# Swapping residues in a nanobody against a rhodanese-like protein

The target is a rhodanese-like domain-containing protein from *Winogradskyella*.

Target sequence: MGLLDILFGKKTNSIETYLDNDAIVLDVRTQKEFDAFHFENVVHIPISELKSRVNEVKQRNKPVIAHCKSGVRSARAVSILKANGIDAINGGGLPAMQNVLQ

Starting nanobody, numbered sequentially along the chain: QVQLVESGGGLVQAGGSLTLSCVASGRNLRRYTIGWFRQAPGKEREFVAAINWRFGRINYADSVKGRFTISRDDAKNTVYLQMNSLKPEETAVYYCAAVNVYIPPTREENYRYWGQGTQVTVSS

This is the structural model for those sequences.
């Protein structure tokens, strides 16, 4: 968070900034939740598998927006990703993501 | 935020070919899937094809698969729909439209930005 965030970030959604910089969207919900509904073109790795599969995300060499149903699992996902050197933010739950992607 | 202008419509004989263009302008065009829809007189608007070049995804309606090709030219911010072996029932107004790459591209109600349309008339 620097001067550029102040000049632009007061009026700019952080999720939108990540989308503008070619971020991938990572859905960390269960397979059952994903099969019932999911956004197009997302990477899907359930939170329970993310630690062991984190290199699949790292090799994409892009910022990450993690999302889940309510935002709790995606907060954990962000912690795991950052611990592995991946630039990541919490995209929150389905309503937050739906609003940003409209 | 995104403006779309179609061109290339016209009159063509059955069995003929026509290429439509959709020029996009706006910020961060890579956020969007560009889709083509068509509306024949008295009919509902229907999905034809879409391209999501950011992730390499192309979709076609079953009725056009094998005859139509969607492509894009990044330098010109233009999406093309090459329509071969045209049939009289494909007479319609053709629209290009844009939707976020993370939203399903085949349902018209998902699309926020629309062009004004270009008429294609296929005569026998």
């Amino acid at each position: 968070m620097g001067l550029l965030d102040i000049l632009f970030g007061k009026k700019t959604n952080s999720i939108e900034t990540y989308l503008d910089n070619d971020a991938i969207v990572l859905d960390v919900r269960t397979q059952k939740e994903f099969d019932a509904f999911h956004f197009e073109n997302v990477v899907h790795i359930p939170i329970s598998e993310l630690k062991s599969r984190v290199n699949e995300v790292k090799q994409r060499n892009k910022p990450v927006i993690a999302h889940c149903k309510s935002g709790v699992r995606s907060a954990r996902a962000v912690s795991i990703l950052k611990a592995n050197g991946i630039d990541a933010i919490n995209g929150g739950g389905l309503p937050a993501m739906q609003n940003v992607l409209q | 935020q995104v403006q779309l202008v179609e061109s290339g419509g016209g009159l063509v004989q059955a069995g003929g070919s026509l290429t439509l263009s959709c020029v996009a302008s706006g910020r961060n065009l890579r956020r969007y899937t560009i889709g083509w829809f068509r509306q024949a007189p008295g009919k509902e608007r229907e999905f034809v094809a879409a391209i999501n070049w950011r992730f390499g995804r192309i979709n076609y309606a079953d009725s056009v698969k094998g005859r139509f090709t969607i492509s894009r030219d990044d330098a010109k911010n233009t999406v093309y729909l090459q329509m071969n072996s045209l049939k009289p029932e494909e007479t319609a107004v053709y629209y290009c439209a844009a939707v976020n790459v993370y939203i399903p591209p085949t349902r018209e109600e998902n699309y926020r930005y629309w062009g004004q349309g270009t008429q294609v008339t296929v005569s026998s």

No experimental measurements are used here; all structures and binding effects are computational predictions.

## Round 1

Does swapping the binder's tyrosine 102 to lysine and proline 104 to alanine, both in CDR3, strengthen binding? No, predicted binding gets far weaker. Tyr102 lies against the target's Val25, Asn41, Val42 and Leu101, with a backbone hydrogen bond to Glu40, which Pro104 also touches. The variant has no reliable pose. Charged lysine may suit this largely greasy patch poorly, though either swap could be responsible.

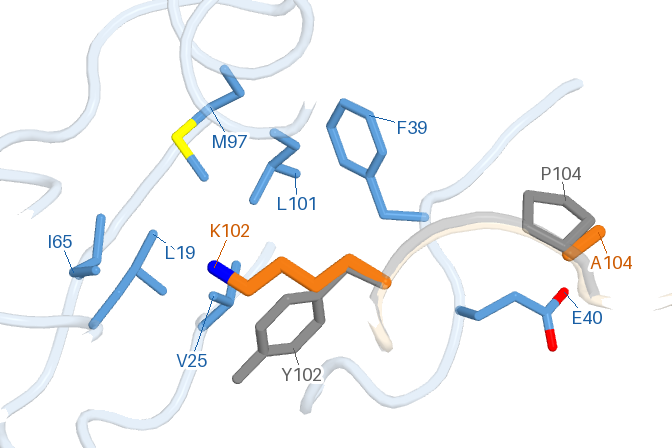
Tyrosine 102 to lysine and proline 104 to alanine, overlaid on the earlier pose near target Val25, Glu40 and Leu101, with old side chains gray, new ones orange and target residues blue. Throughout, dashed lines are the polar contacts of just the one model drawn; only those that persist from model to model count as bonds in the text.

## Round 2

Would swapping CDR1's asparagine 28 to threonine hurt how the binder sticks? No, the prediction shows no real effect. Asparagine hydrogen-bonds to the target's Asp20, whereas threonine only grazes it, so that bond seems dispensable. We keep the starting design.

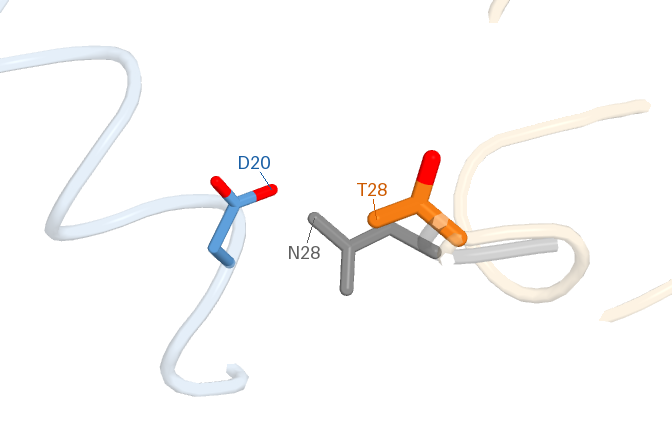
Asparagine 28 to threonine, beside target Asp20.

## Round 3

Is swapping arginine 57 to valine in CDR2, with arginine 112 to valine in CDR3, an upgrade or a downgrade? Neither; it is a predicted sideways move, and we leave it behind. Arg57 makes a salt bridge with the target's Glu40 and a hydrogen bond to Asn41, while valine merely brushes Asn41. Position 112 loses a faint touch on target Gln102. Exposed charge pairs compete with water, which may explain the small cost.

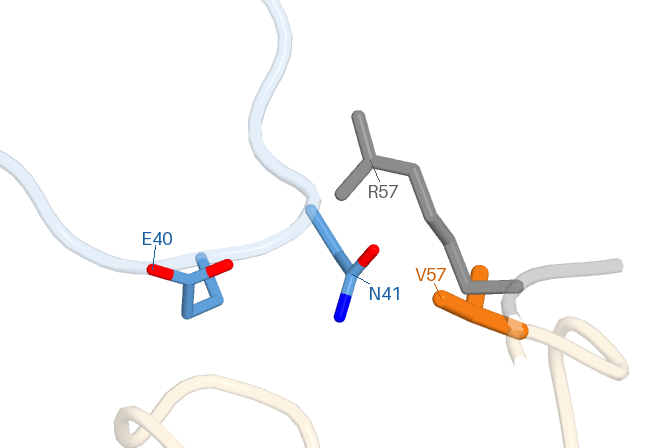
Arginine 57 to valine, near target Glu40 and Asn41.

## Round 4

Does swapping CDR1's arginine 31 to tyrosine, with tyrosine 102 to tryptophan, strengthen binding? No, it is predicted to be far weaker, and no dependable pose emerges. Tyrosine cannot replace Arg31's salt bridge to the target's Asp20, and tryptophan may be too bulky beside target Val25 and Leu101. We cannot separate the two effects.

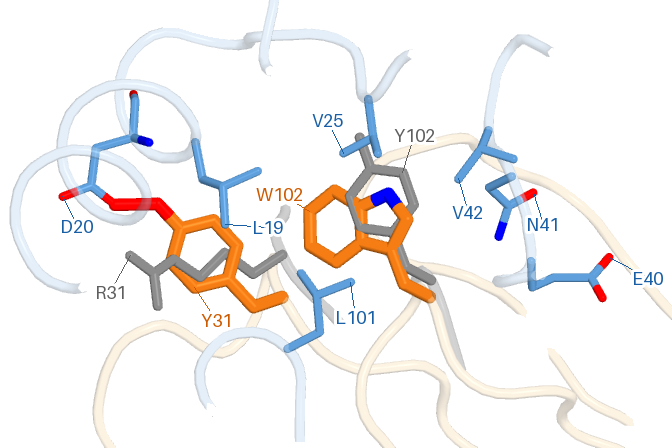
Arginine 31 to tyrosine and tyrosine 102 to tryptophan, with target Asp20, Val25 and Leu101.

## Round 5

Would tyrosine 102 to alanine, alone, hurt binding? Yes, it is predicted to hurt badly, leaving no trustworthy pose. Alanine can still make backbone hydrogen bonds, but lacks the ring that covers the target's Val25, Val42 and Leu101. That ring appears to anchor the binder.

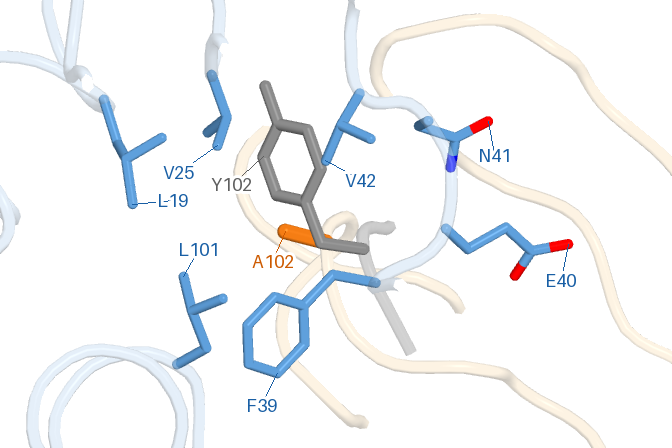
Tyrosine 102 to alanine, among target Val25, Asn41, Val42 and Leu101.

## Round 6

Is CDR3's asparagine 100 to glutamine, with proline 104 to arginine, an upgrade or a downgrade? A predicted upgrade, and both swaps enter the best design so far. Glutamine keeps asparagine's contact with the target's Leu101 and adds hydrogen bonds to the backbone of target Val100 and Leu101. Arg104 only skims target Glu40, where proline was packed, and the binder's Arg31 gains contact with target Leu19. Glutamine's longer reach may help, but neither swap is tested alone.

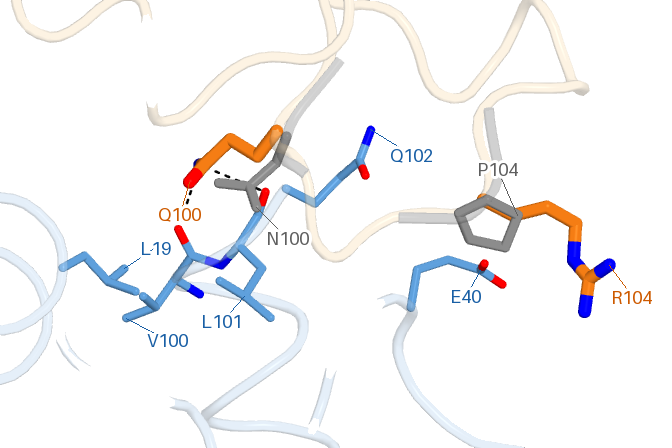
Asparagine 100 to glutamine and proline 104 to arginine, near target Glu40, Val100 and Leu101.

## Round 7

Does glutamine 100 to serine strengthen binding? Yes, predicted binding improves, and serine joins the best design so far. It keeps the hydrogen bond to the target's Leu101 backbone, drops the one to Val100, and rests against target Gln102 instead. Elsewhere, the binder's Asn28 loses its bond to Asp20, and Tyr102 loses contacts with target Ala23 and Asn41. These losses do not explain a gain; perhaps a small polar residue fits more easily beside the target's chain end.

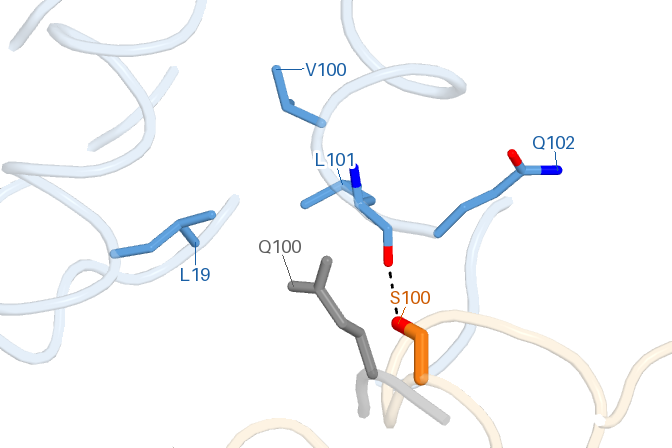
Glutamine 100 to serine, beside target Val100, Leu101 and Gln102.

## Round 8

Would CDR2's tryptophan 53 to methionine hurt binding? Yes, it is predicted to hurt, so tryptophan stays. Neither residue touches the target steadily, and the variant even gains a hydrogen bond from Asn28 to target Asp20 and a salt bridge from Arg104 to target Glu40. The contacts leave this unexplained, though tryptophan may support the loop's shape.

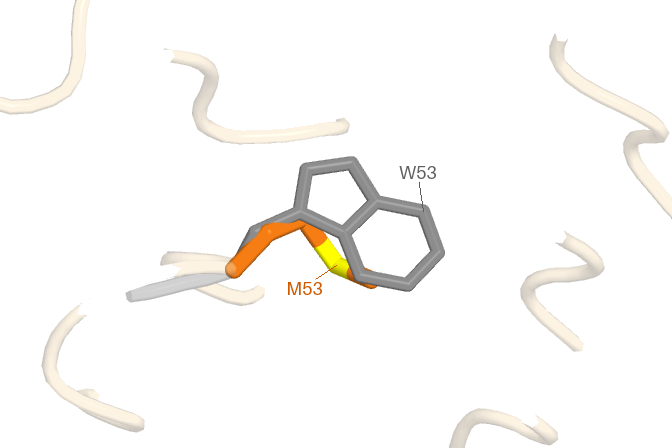
Tryptophan 53 to methionine, with no target residue close enough to draw.

## Round 9

Is CDR2's phenylalanine 55 to threonine, with CDR3's isoleucine 103 to histidine, an upgrade or a downgrade? A large predicted downgrade. Phe55 leans on the target's Asn41, and threonine loses that contact. Histidine keeps isoleucine's contact with target Gln102 and adds a bond to the target's Leu101 backbone. Meanwhile, the binder's Arg54 loses its bond to Ala23, and Arg57 its bridge to Glu40. CDR2 seems to loosen, although either swap could be the cause.

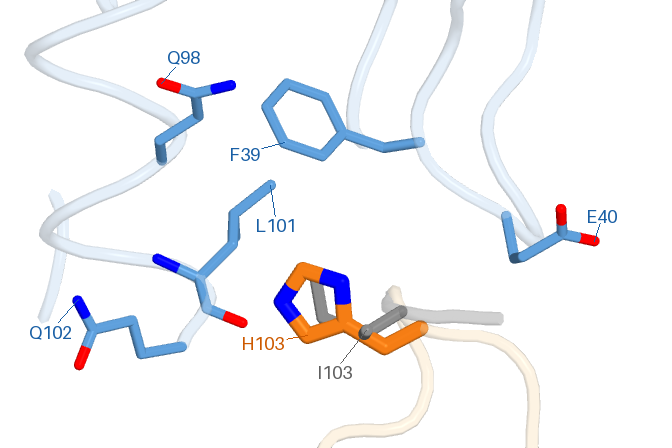
Isoleucine 103 to histidine, near target Phe39, Leu101 and Gln102.

## Round 10

Does arginine 31 to lysine, with serine 100 to leucine, strengthen binding? No, predicted binding falls sharply. Lysine keeps the charge, but pairs with the target's Asp20 where arginine now pairs with Glu16. Leucine presses against target Leu101 and cannot make serine's side-chain hydrogen bond. Either arginine's broad charged tip or serine's small polar one may be missed.

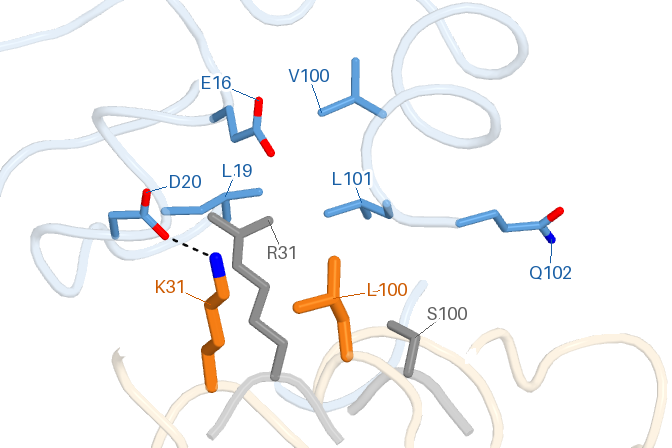
Arginine 31 to lysine and serine 100 to leucine, with target Glu16, Asp20 and Leu101.

## Round 11

Would CDR3's valine 101 to proline hurt binding? Yes, the prediction is weaker, so valine stays. Both residues make a backbone hydrogen bond to the target's Asn41, so the contacts offer no explanation. Proline's rigid ring may strain the loop next to the binder's Tyr102.

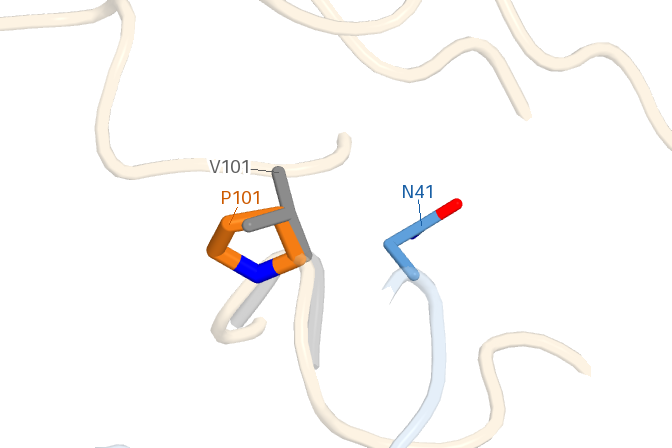
Valine 101 to proline, beside target Asn41.

## Round 12

Is CDR2's arginine 54 to glutamine, with serine 100 to asparagine, an upgrade or a downgrade? A predicted downgrade. Arg54 lies against the target's Asp22, forms a salt bridge with it, and hydrogen-bonds to the backbone of Asp22 and Ala23. Shorter, neutral glutamine hardly reaches either. Asparagine preserves serine's bond to target Leu101, making the lost arginine the likelier cause, though this is not isolated.

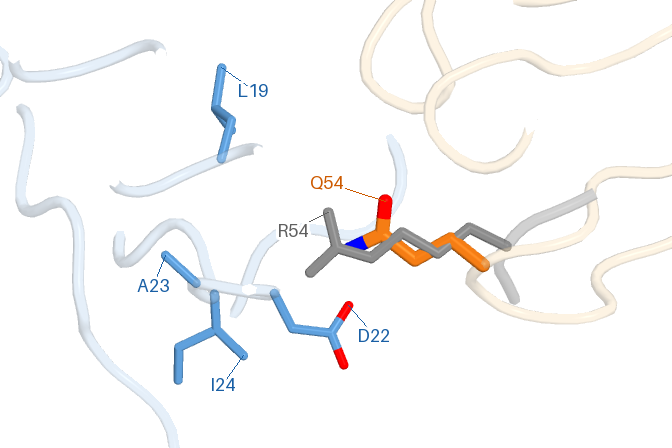
Arginine 54 to glutamine, near target Asp22 and Ala23.

## Round 13

Does arginine 31 to valine, alone, strengthen binding? No, it is predicted to become much weaker. The salt bridge to the target's Glu16 disappears, and valine makes no lasting contact. This acidic helix appears to favor a long, positive side chain.

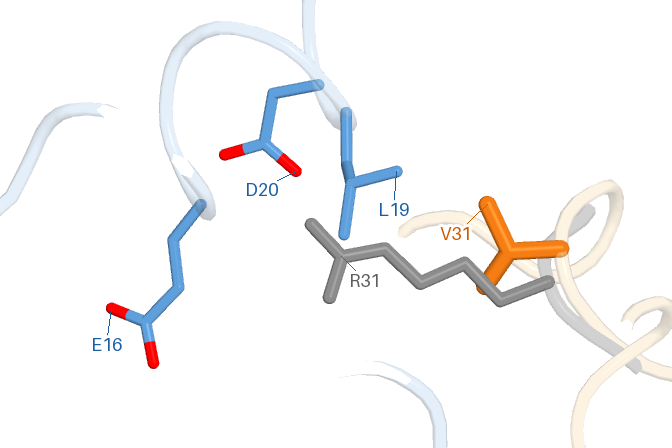
Arginine 31 to valine, facing target Glu16, Leu19 and Asp20.

## Round 14

Would CDR2's glycine 56 to proline, with tyrosine 102 to histidine, hurt binding? No, it is predicted to help, and both swaps enter the best design so far. Histidine retains tyrosine's contacts with the target's Val25, Leu101 and Glu40 backbone. It gives up Leu19, but meets Asn41 and adds hydrogen bonds to the backbone of Glu40 and Asn41.

Elsewhere, the binder's Asn28 and Arg31 gain contacts with Asp20, and Ile103 with target Leu101, while Arg54 loses its salt bridge and Ser100 its hydrogen bond. Position 56 has no steady target contact either way, but proline may stiffen CDR2. Neither swap can claim the credit alone.

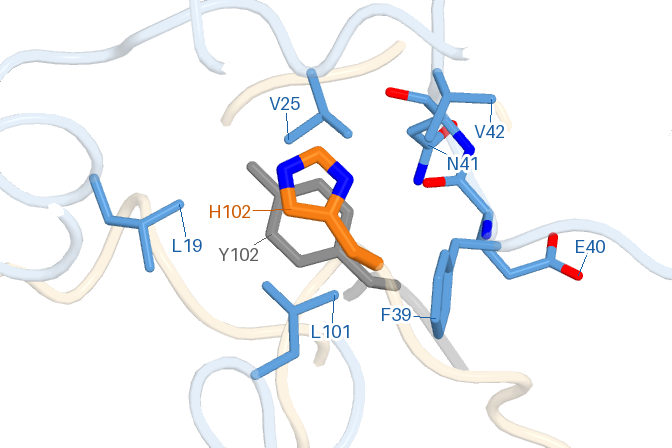
Tyrosine 102 to histidine, among target Val25, Glu40, Asn41 and Leu101.

## Round 15

Is histidine 102 to phenylalanine an upgrade or a downgrade? Neither; predicted binding holds about level, and histidine stays. Phenylalanine loses histidine's extra hydrogen bonds, but keeps the backbone pairing with the target's Glu40, still covers Val25, Asn41 and Leu101, and reaches Leu19. A fitting ring seems to matter more than its polarity.

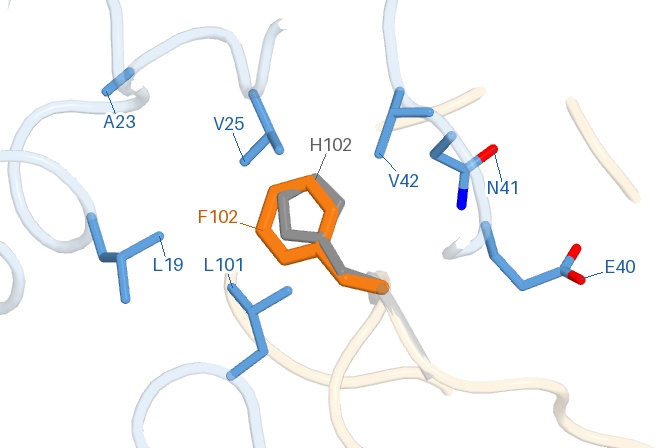
Histidine 102 to phenylalanine, with target Leu19, Val25, Asn41 and Leu101.

## Round 16

Does arginine 31 to asparagine, with serine 100 to methionine, strengthen binding? No, predicted binding weakens. Arg31 now bridges the target's Glu16 and Asp20 and lies along Leu19. Asparagine offers only neutral hydrogen bonds, to Asp20 and the Leu19 backbone. Methionine settles against target Leu101, which serine scarcely touches. The lost charge is a plausible cause, though methionine may contribute.

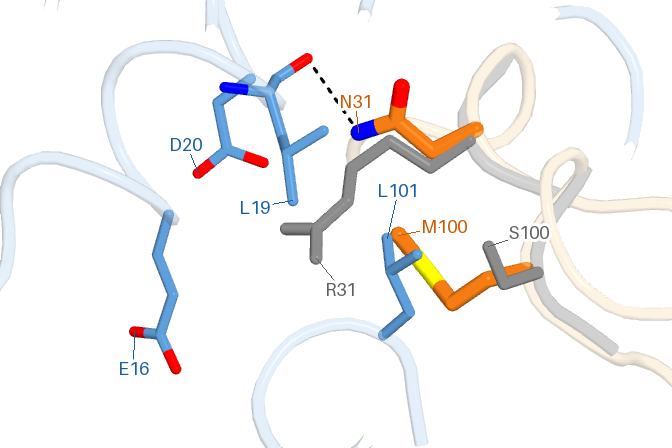
Arginine 31 to asparagine and serine 100 to methionine, with target Glu16, Leu19, Asp20 and Leu101.

## What the target wants

The best design overall comes from round 14 and carries Pro56, Ser100, His102 and Arg104. It has a confidently modelled interface and is predicted to bind far better than the start.

Final sequence: QVQLVESGGGLVQAGGSLTLSCVASGRNLRRYTIGWFRQAPGKEREFVAAINWRFPRINYADSVKGRFTISRDDAKNTVYLQMNSLKPEETAVYYCAAVSVHIRPTREENYRYWGQGTQVTVSS

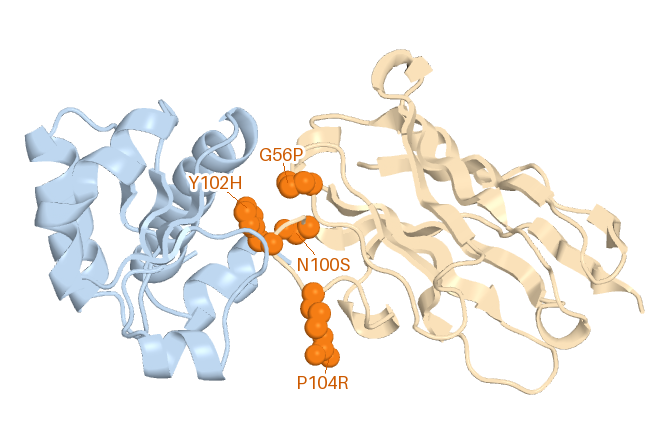
The final complex, with the target pale blue, the binder pale orange and side chains that differ from the start as orange spheres.

The predictions favor a single aromatic ring at binder position 102, over the target's Val25 and Leu101, with the neighboring backbone bonded to target Glu40 and Asn41. Histidine and phenylalanine serve about equally. They also favor arginine at 31, facing the target's Glu16 and Asp20, and probably at 54, against Asp22 and Ala23. At binder position 100, small, polar serine is preferred to glutamine. The contacts of Asn28 and Arg57 look more negotiable.

The predictions argue against alanine at binder position 102, valine at 31, proline at 101 and methionine at 53. Lysine or tryptophan at 102, large greasy residues at 100, and replacing Phe55 or Ile103 also look risky, though each fares poorly only in combination with another swap.